# Designing a minibinder for a glutathione-dependent formaldehyde-activating enzyme

How can a small helical protein grip a surface that offers positive charges in one place, negative charges in another, and aromatic rings among polar groups? Polar atoms give up contact with water on binding, so they need well-placed partners in return. This is the problem posed by a site on the glutathione-dependent formaldehyde-activating enzyme from Alphaproteobacteria. All structures and binding outcomes here are computed, not measured.

Target sequence: MLKGSCNCGAVSFTVKDGGQSVSACHCGQCRKQSGHHWASGYSQVENFTIEGEVRWFEASATAKRGFCPTCGCFLFWKAHDEDAMSFSLGVIDGPTGLKLQKHIFVADKGDYYDIADDVPHREH

Starting binder, 81 residues: GREEYIRAFREILALLRDPTDANLDRVYEIIKALEEDERYMSPALRDILRLLRAMDRYAGYGDYERAEEVRREVERALAAV

Computed backbone of the complex, before any changes:
Amino acid sequence: MLKGSCNCGAVSFTVKDGGQSVSACHCGQCRKQSGHHWASGYSQVENFTIEGEVRWFEASATAKRGFCPTCGCFLFWKAHDEDAMSFSLGVIDGPTGLKLQKHIFVADKGDYYDIADDVPHREH
Amino acid sequence: GREEYIRAFREILALLRDPTDANLDRVYEIIKALEEDERYMSPALRDILRLLRAMDRYAGYGDYERAEEVRREVERALAAV
Repeated sequence: MLKGSCNCGAVSFTVKDGGQSVSACHCGQCRKQSGHHWASGYSQVENFTIEGEVRWFEASATAKRGFCPTCGCFLFWKAHDEDAMSFSLGVIDGPTGLKLQKHIFVADKGDYYDIADDVPHREH
Repeated sequence: GREEYIRAFREILALLRDPTDANLDRVYEIIKALEEDERYMSPALRDILRLLRAMDRYAGYGDYERAEEVRREVERALAAV
């Protein structure tokens, strides 16, 4: 079980089975929301326990992005029509025991960095 | 047209039987093209597209059990159109 919190501590969560799909997303929305590519894990909504107020940005007709309204920390991505949710790896308190498994949306990567690891890429 | 959308839906189903990275990238491209036409689709076709987006995401996560549950819903919805 992983435990995470925003930078100010006003939002915290636990998640079970969060290591199934560990990826870094290079898309433009992820870069704008997090300030760089966004590393995330994934689990079913029923596996999360969330404390505090999460504010949701309706980023598109199909998905929303959850953040702490006090400190701005980006926490969650959720497609509206799924019972699953992604969470930021960077907000996990202590060791995660996880490693990146895939880079996604590499076709949209920022020009200001190179991907230096040997983790597989998807264009999307 | 309606028949072209149904052909695309079935292509997605076929690609997702073998969710390699290449097939997943191809499915994404087909879904994005369908979304450009979503406003012209009937409610039934829009529902199928919504289910296929979920199926694709579960497959990309490696959650094949949930992807298969959604496949069954897609097949039922396709039979009804």

In the starting model, the binder's helix 2 meets target K102, F105 and the tail from R122 to H124. Helix 3 reaches the target's acidic D81–D83 loop, and the following binder loop and helix 4 meet target Y42 and Q44. Mutations are always in the binder. Each variant is made from and compared with the running best, initially this design.

## R50K

Q: What is the verdict on R50K?

A: Neutral, as predicted. On helix 3, both arginine and lysine rest against target D81, and binder Y58 adds a contact with target Y42. Lysine appears to be an adequate substitute with no clear advantage, so R50 stays.

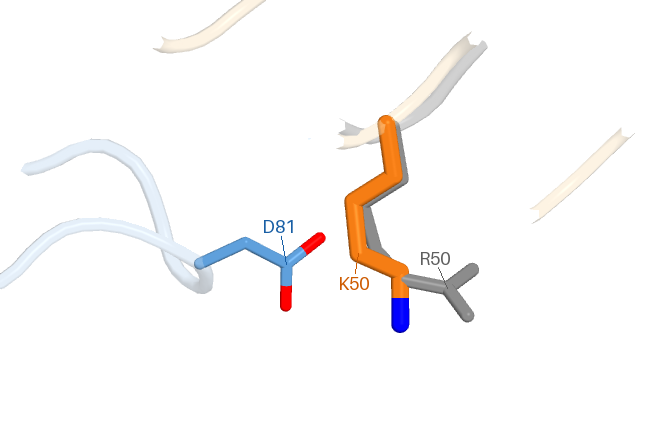
R50K beside target D81, with the old side chain in gray, the new one in orange and the target in blue. Here and below, any dashes link polar atoms that lie close in one sampled model; only those that persist from model to model count as bonds in the text.

## D25N

Q: Does D25N make a better or a worse binder?

A: A far worse one, by prediction. D25, on helix 2, forms a salt bridge with target R122 and hydrogen bonds to the backbone of target E123 and H124. With asparagine, the binder cannot be placed reliably. Since the two side chains are similar in size, the negative charge probably matters most. D25 stays.

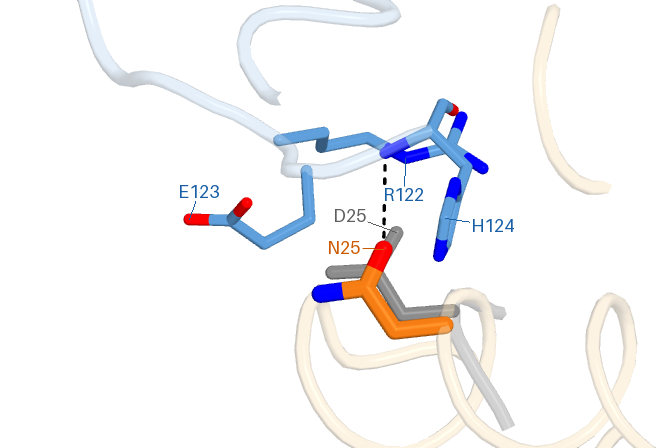
D25N with target R122, E123 and H124.

## D21W+E29T

Q: Should I prioritize D21W+E29T when choosing binders to make?

A: No; predicted binding falls sharply. On helix 2, D21 pairs with the charge of target K102 and lies against target R122, while E29 only grazes target H124. The variant yields no trustworthy bound structure and is dropped. The lost salt bridge is a plausible cause, but the two mutations are not separated here.

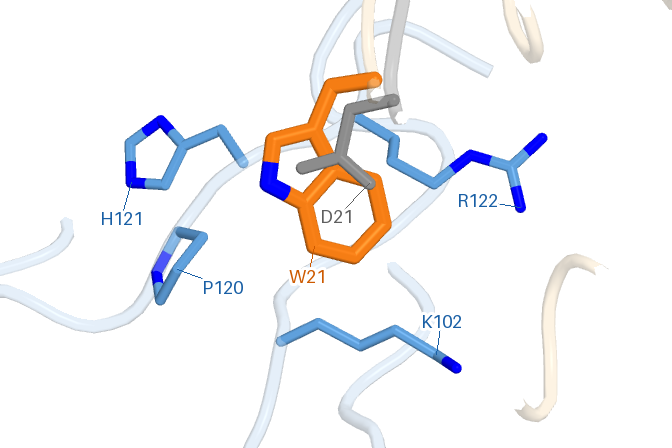
D21W with target K102, P120, H121 and R122.

## R66K

Q: Does R66K impair binding?

A: No; modelled binding is left intact. R66, on helix 4, hydrogen-bonds to target Q44, whereas lysine merely brushes target Q44 and D83. That bond therefore seems dispensable. The running best is unchanged.

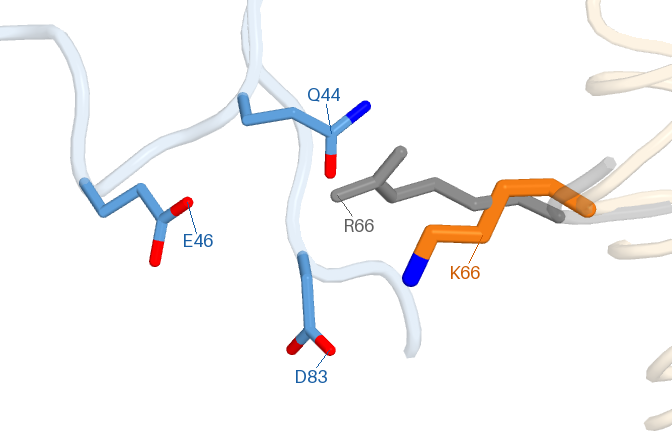
R66K with target Q44, E46 and D83.

## D21Q

Q: Is it true that D21Q leaves binding unaffected?

A: No, binding is expected to drop steeply. Glutamine is polar but neutral and longer than aspartate, and cannot form the salt bridge with target K102. No dependable complex emerges, which suggests that polarity alone is insufficient here. D21 stays.

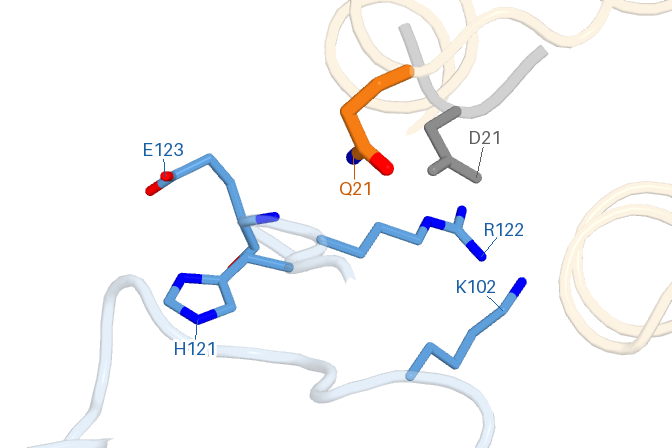
D21Q with target K102, H121, R122 and E123.

## D63W

Q: What is the verdict on D63W?

A: Strongly detrimental to predicted binding. From the binder's loop, D63 hydrogen-bonds to target Y42 and Q44. Tryptophan instead bonds to target Q20 and lies against target S43, Q44 and A84. Binder R66 also trades its bond to target Q44 for a salt bridge with target D83. The bulky ring's contacts apparently cannot replace the original polar network, so D63 stays.

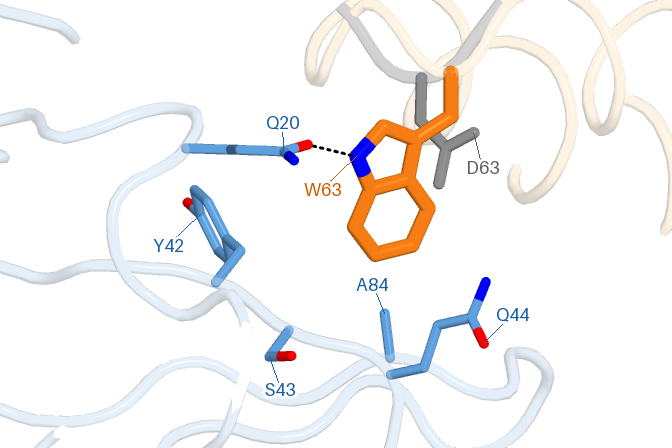
D63W with target Q20, Y42, S43, Q44 and A84.

## E29K+R53D

Q: Is the binder better or worse with E29K+R53D?

A: Worse, in the prediction. K29 gains a salt bridge with target E123 and touches target H124, but D53, on helix 3, loses the arginine's contact with target T62. Binder R50, R57 and D63 lose interactions with target D81, A79 and Q44, respectively, although binder R66 pairs with target D83. A new acid on the helix facing the acidic loop may be unfavorable, but neither mutation is tested alone. Neither is kept.

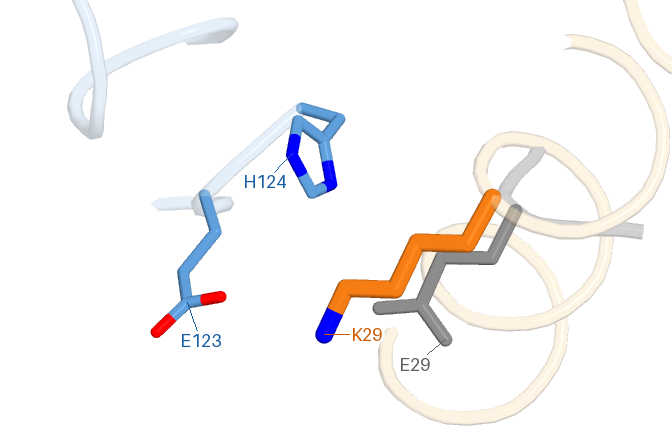
E29K with target E123 and H124.

## D21E+R66N

Q: Does D21E+R66N deserve priority?

A: No; computed binding falls a long way. The variant has no reliable bound arrangement to inspect. Glutamate keeps the charge that pairs with target K102, so its extra length may be the trouble. However, shortening binder R66, which contacts target Q44, could also contribute. Both mutations are discarded.

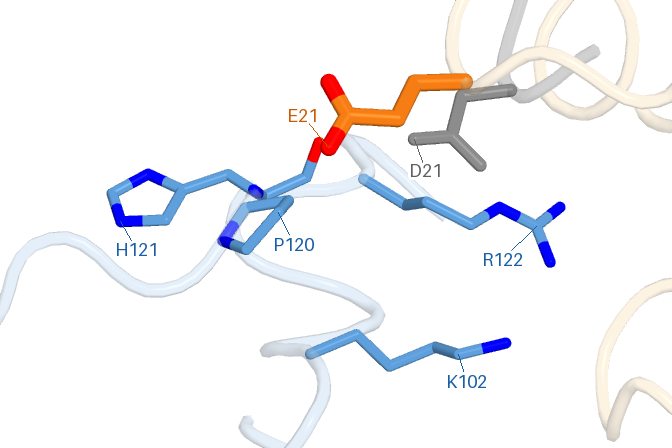
D21E with target K102, P120, H121 and R122.

## R57N

Q: Does R57N impair binding?

A: No, it improves predicted binding. On helix 3, R57 lies against target W77, A79 and E82 and forms a salt bridge with the last. Asparagine keeps only target E82, now through a hydrogen bond. Meanwhile, binder Y61 gains a bond to target S86, and binder D63 settles against target Y42. The smaller residue may help its neighbors fit in this particular design. R57N is carried forward.

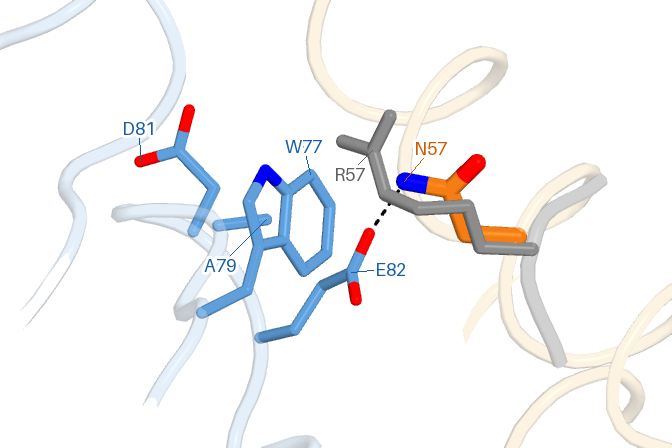
R57N with target W77, A79, D81 and E82.

## V27T+L52A

Q: Is it true that V27T+L52A leaves binding unaffected?

A: No, binding is predicted to rise. V27T adds a hydroxyl on helix 2, and L52A trims a side chain on helix 3. Neither position consistently touches the target before or after, and binder Y61 loses its bond to target S86. The contacts do not explain the gain. Both mutations join R57N in the running best.

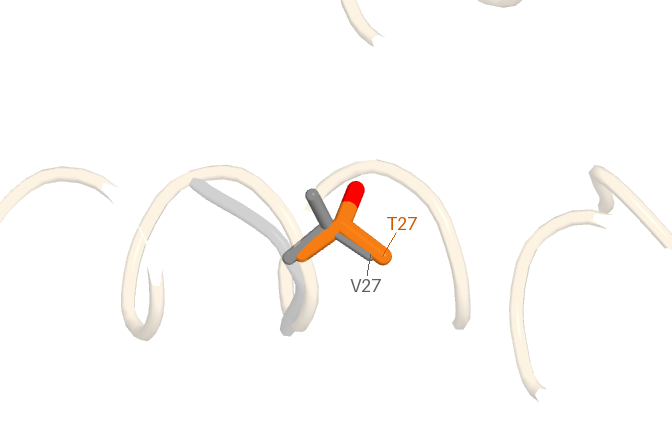
V27T, with no target residue near enough to draw.

## Y61N

Q: What is the verdict on Y61N?

A: Beneficial, according to the model. On helix 3, asparagine preserves tyrosine's contacts with target S21 and Y42 and adds a hydrogen bond to that serine. Binder R66 loses its bond to target Q44. A compact amide seems well suited to reaching the serine, and Y61N is carried forward.

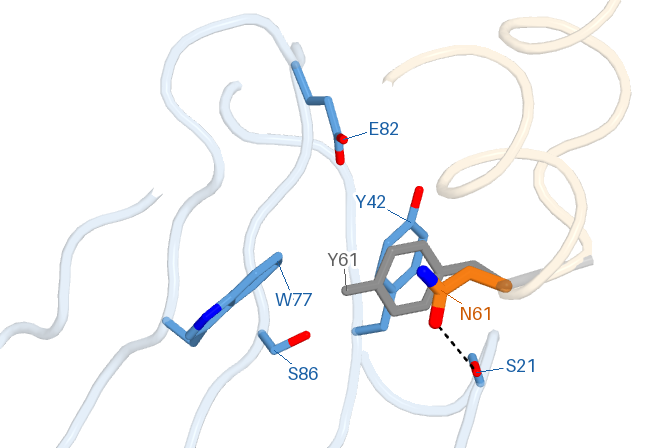
Y61N with target S21, Y42, W77, E82 and S86.

## N57R+R66I

Q: Does N57R+R66I make a better or a worse binder?

A: Neither; predicted binding stays comparable. R57 recovers its salt bridge with target E82 and its contact with target W77, while I66 scarcely reaches target Q44. Binder D63 and the backbone of binder N61 gain hydrogen bonds to target Q20. Any cost of restoring arginine may be offset by R66I or may depend on the surrounding sequence. The running best keeps N57 and R66.

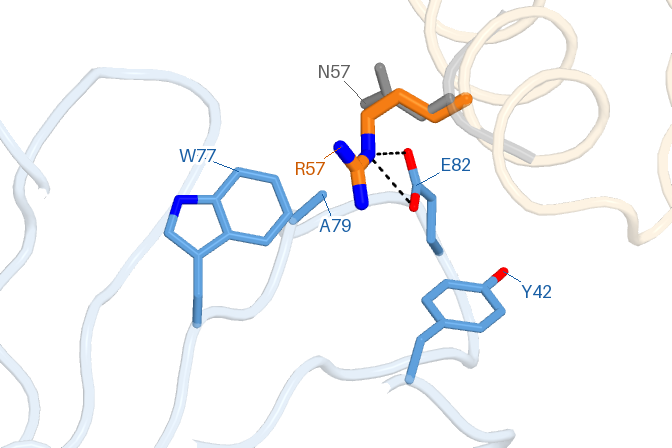
N57R with target Y42, W77, A79 and E82.

## N61R

Q: Should I prioritize N61R?

A: No; expected binding falls. Arginine still touches target S21 and Y42, but hydrogen-bonds to target S86 instead of S21. Binder R66 regains its bond to target Q44. Both tyrosine and arginine trail asparagine here, suggesting a preference for a small residue that bonds to target S21. N61 stays.

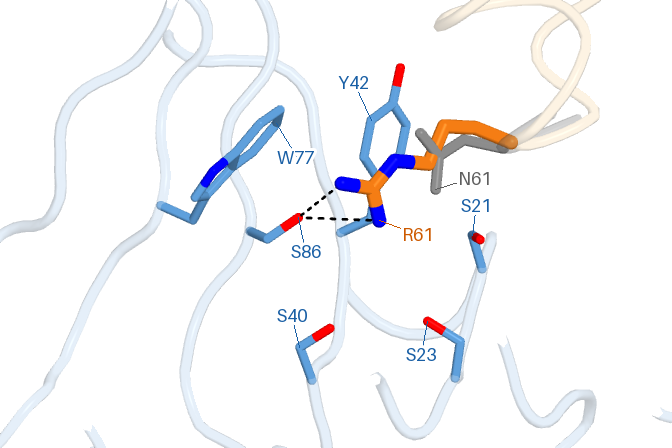
N61R with nearby target residues, including S21, Y42 and S86.

## Y58H

Q: Does Y58H impair binding?

A: Yes, predicted binding is severely impaired. Y58, on helix 3, rests against target E82 and hydrogen-bonds to the backbone of target D83. Histidine does neither and only skims target Y42, while binder D63 loses its hold on that same residue. New bonds from the binder's G62 backbone to target Q20 and from binder R66 to target Q44 do not compensate. Histidine probably lacks the necessary reach, and Y58 stays.

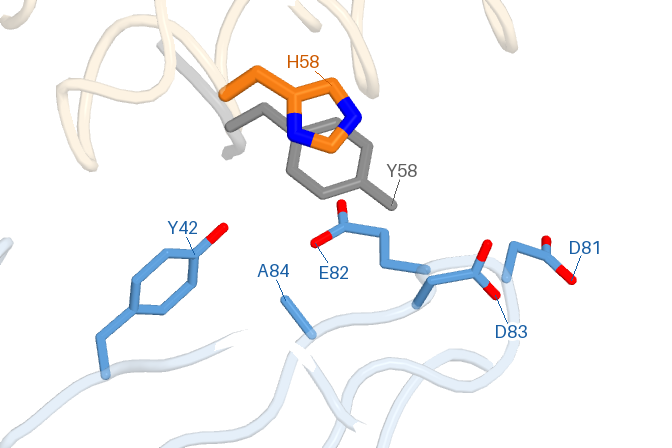
Y58H with target Y42 and D81 through A84.

## R50I

Q: Is it true that R50I leaves binding unaffected?

A: Yes, modelled binding is essentially unaffected. Isoleucine touches target D81, as arginine and lysine do, so a positive charge appears unnecessary despite the acidic neighbor. R50 is retained.

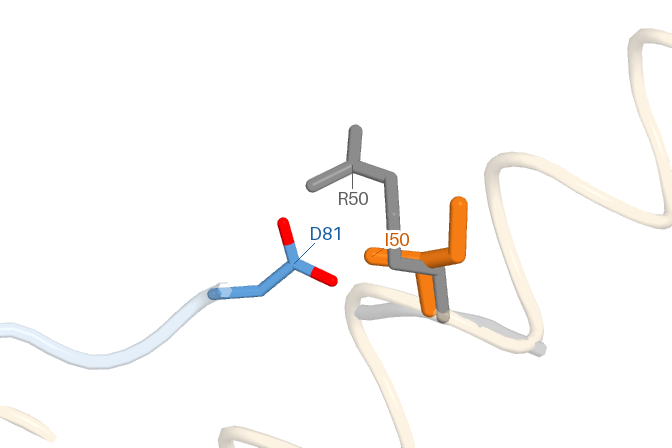
R50I beside target D81.

## Y58N

Q: What is the verdict on Y58N?

A: Highly detrimental in the prediction. Asparagine loses the bond to the target D83 backbone and makes only glancing contact with target Y42 and E82. Binder D63 again lets go of target Y42, and binder R66 no longer rests against target Q44. As with histidine, a shorter polar group seems unable to replace tyrosine's ring and hydroxyl. Y58 stays.

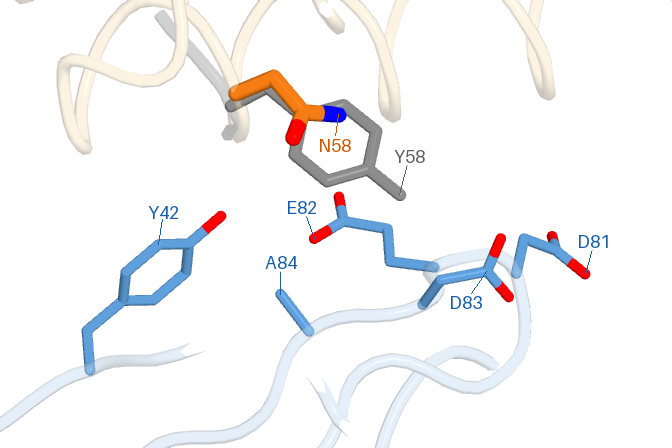
Y58N with target Y42 and D81 through A84.

## The resulting design: V27T+L52A+R57N+Y61N

The overall best design carries these four mutations and is predicted to bind far better than the start, with a confidently modelled interface.

Final sequence: GREEYIRAFREILALLRDPTDANLDRTYEIIKALEEDERYMSPALRDILRLARAMDNYAGNGDYERAEEVRREVERALAAV

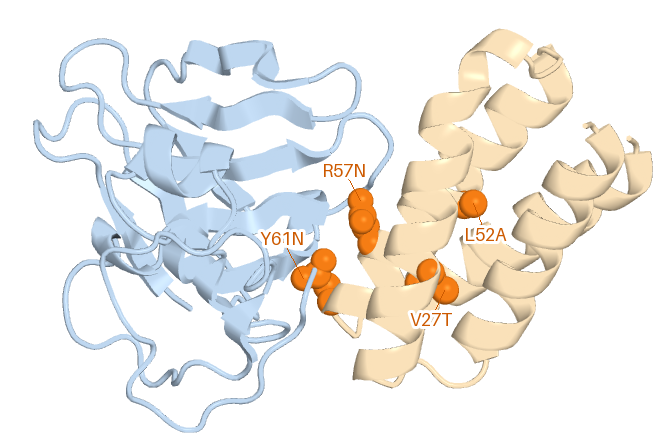
The final complex, with the target in pale blue, the binder in pale orange and the side chains that differ from the start as orange spheres.

## What this target wants from a binder

On helix 2, the predictions favor aspartates at binder positions 21 and 25, facing target K102 and R122. Binder L24 and Y28 add contact with the target's tail and F105, although neither is varied here.

Across the rest of the site, they favor precise hydrogen bonding: binder Y58 to the target D83 backbone, binder D63 to target Y42 and Q44, and a compact binder N61 to target S21. Binder N57 suits target E82, though arginine is comparable when paired with R66I. V27T+L52A helps as a pair without steady target contact. Binder position 50 tolerates lysine or isoleucine, and position 66 tolerates lysine.

The predictions argue against neutralizing binder D21 or D25, shortening Y58, or putting bulky residues at 61 or 63, and against the pairs D21E+R66N and E29K+R53D. An added salt bridge or a larger side chain does not by itself promise better predicted binding.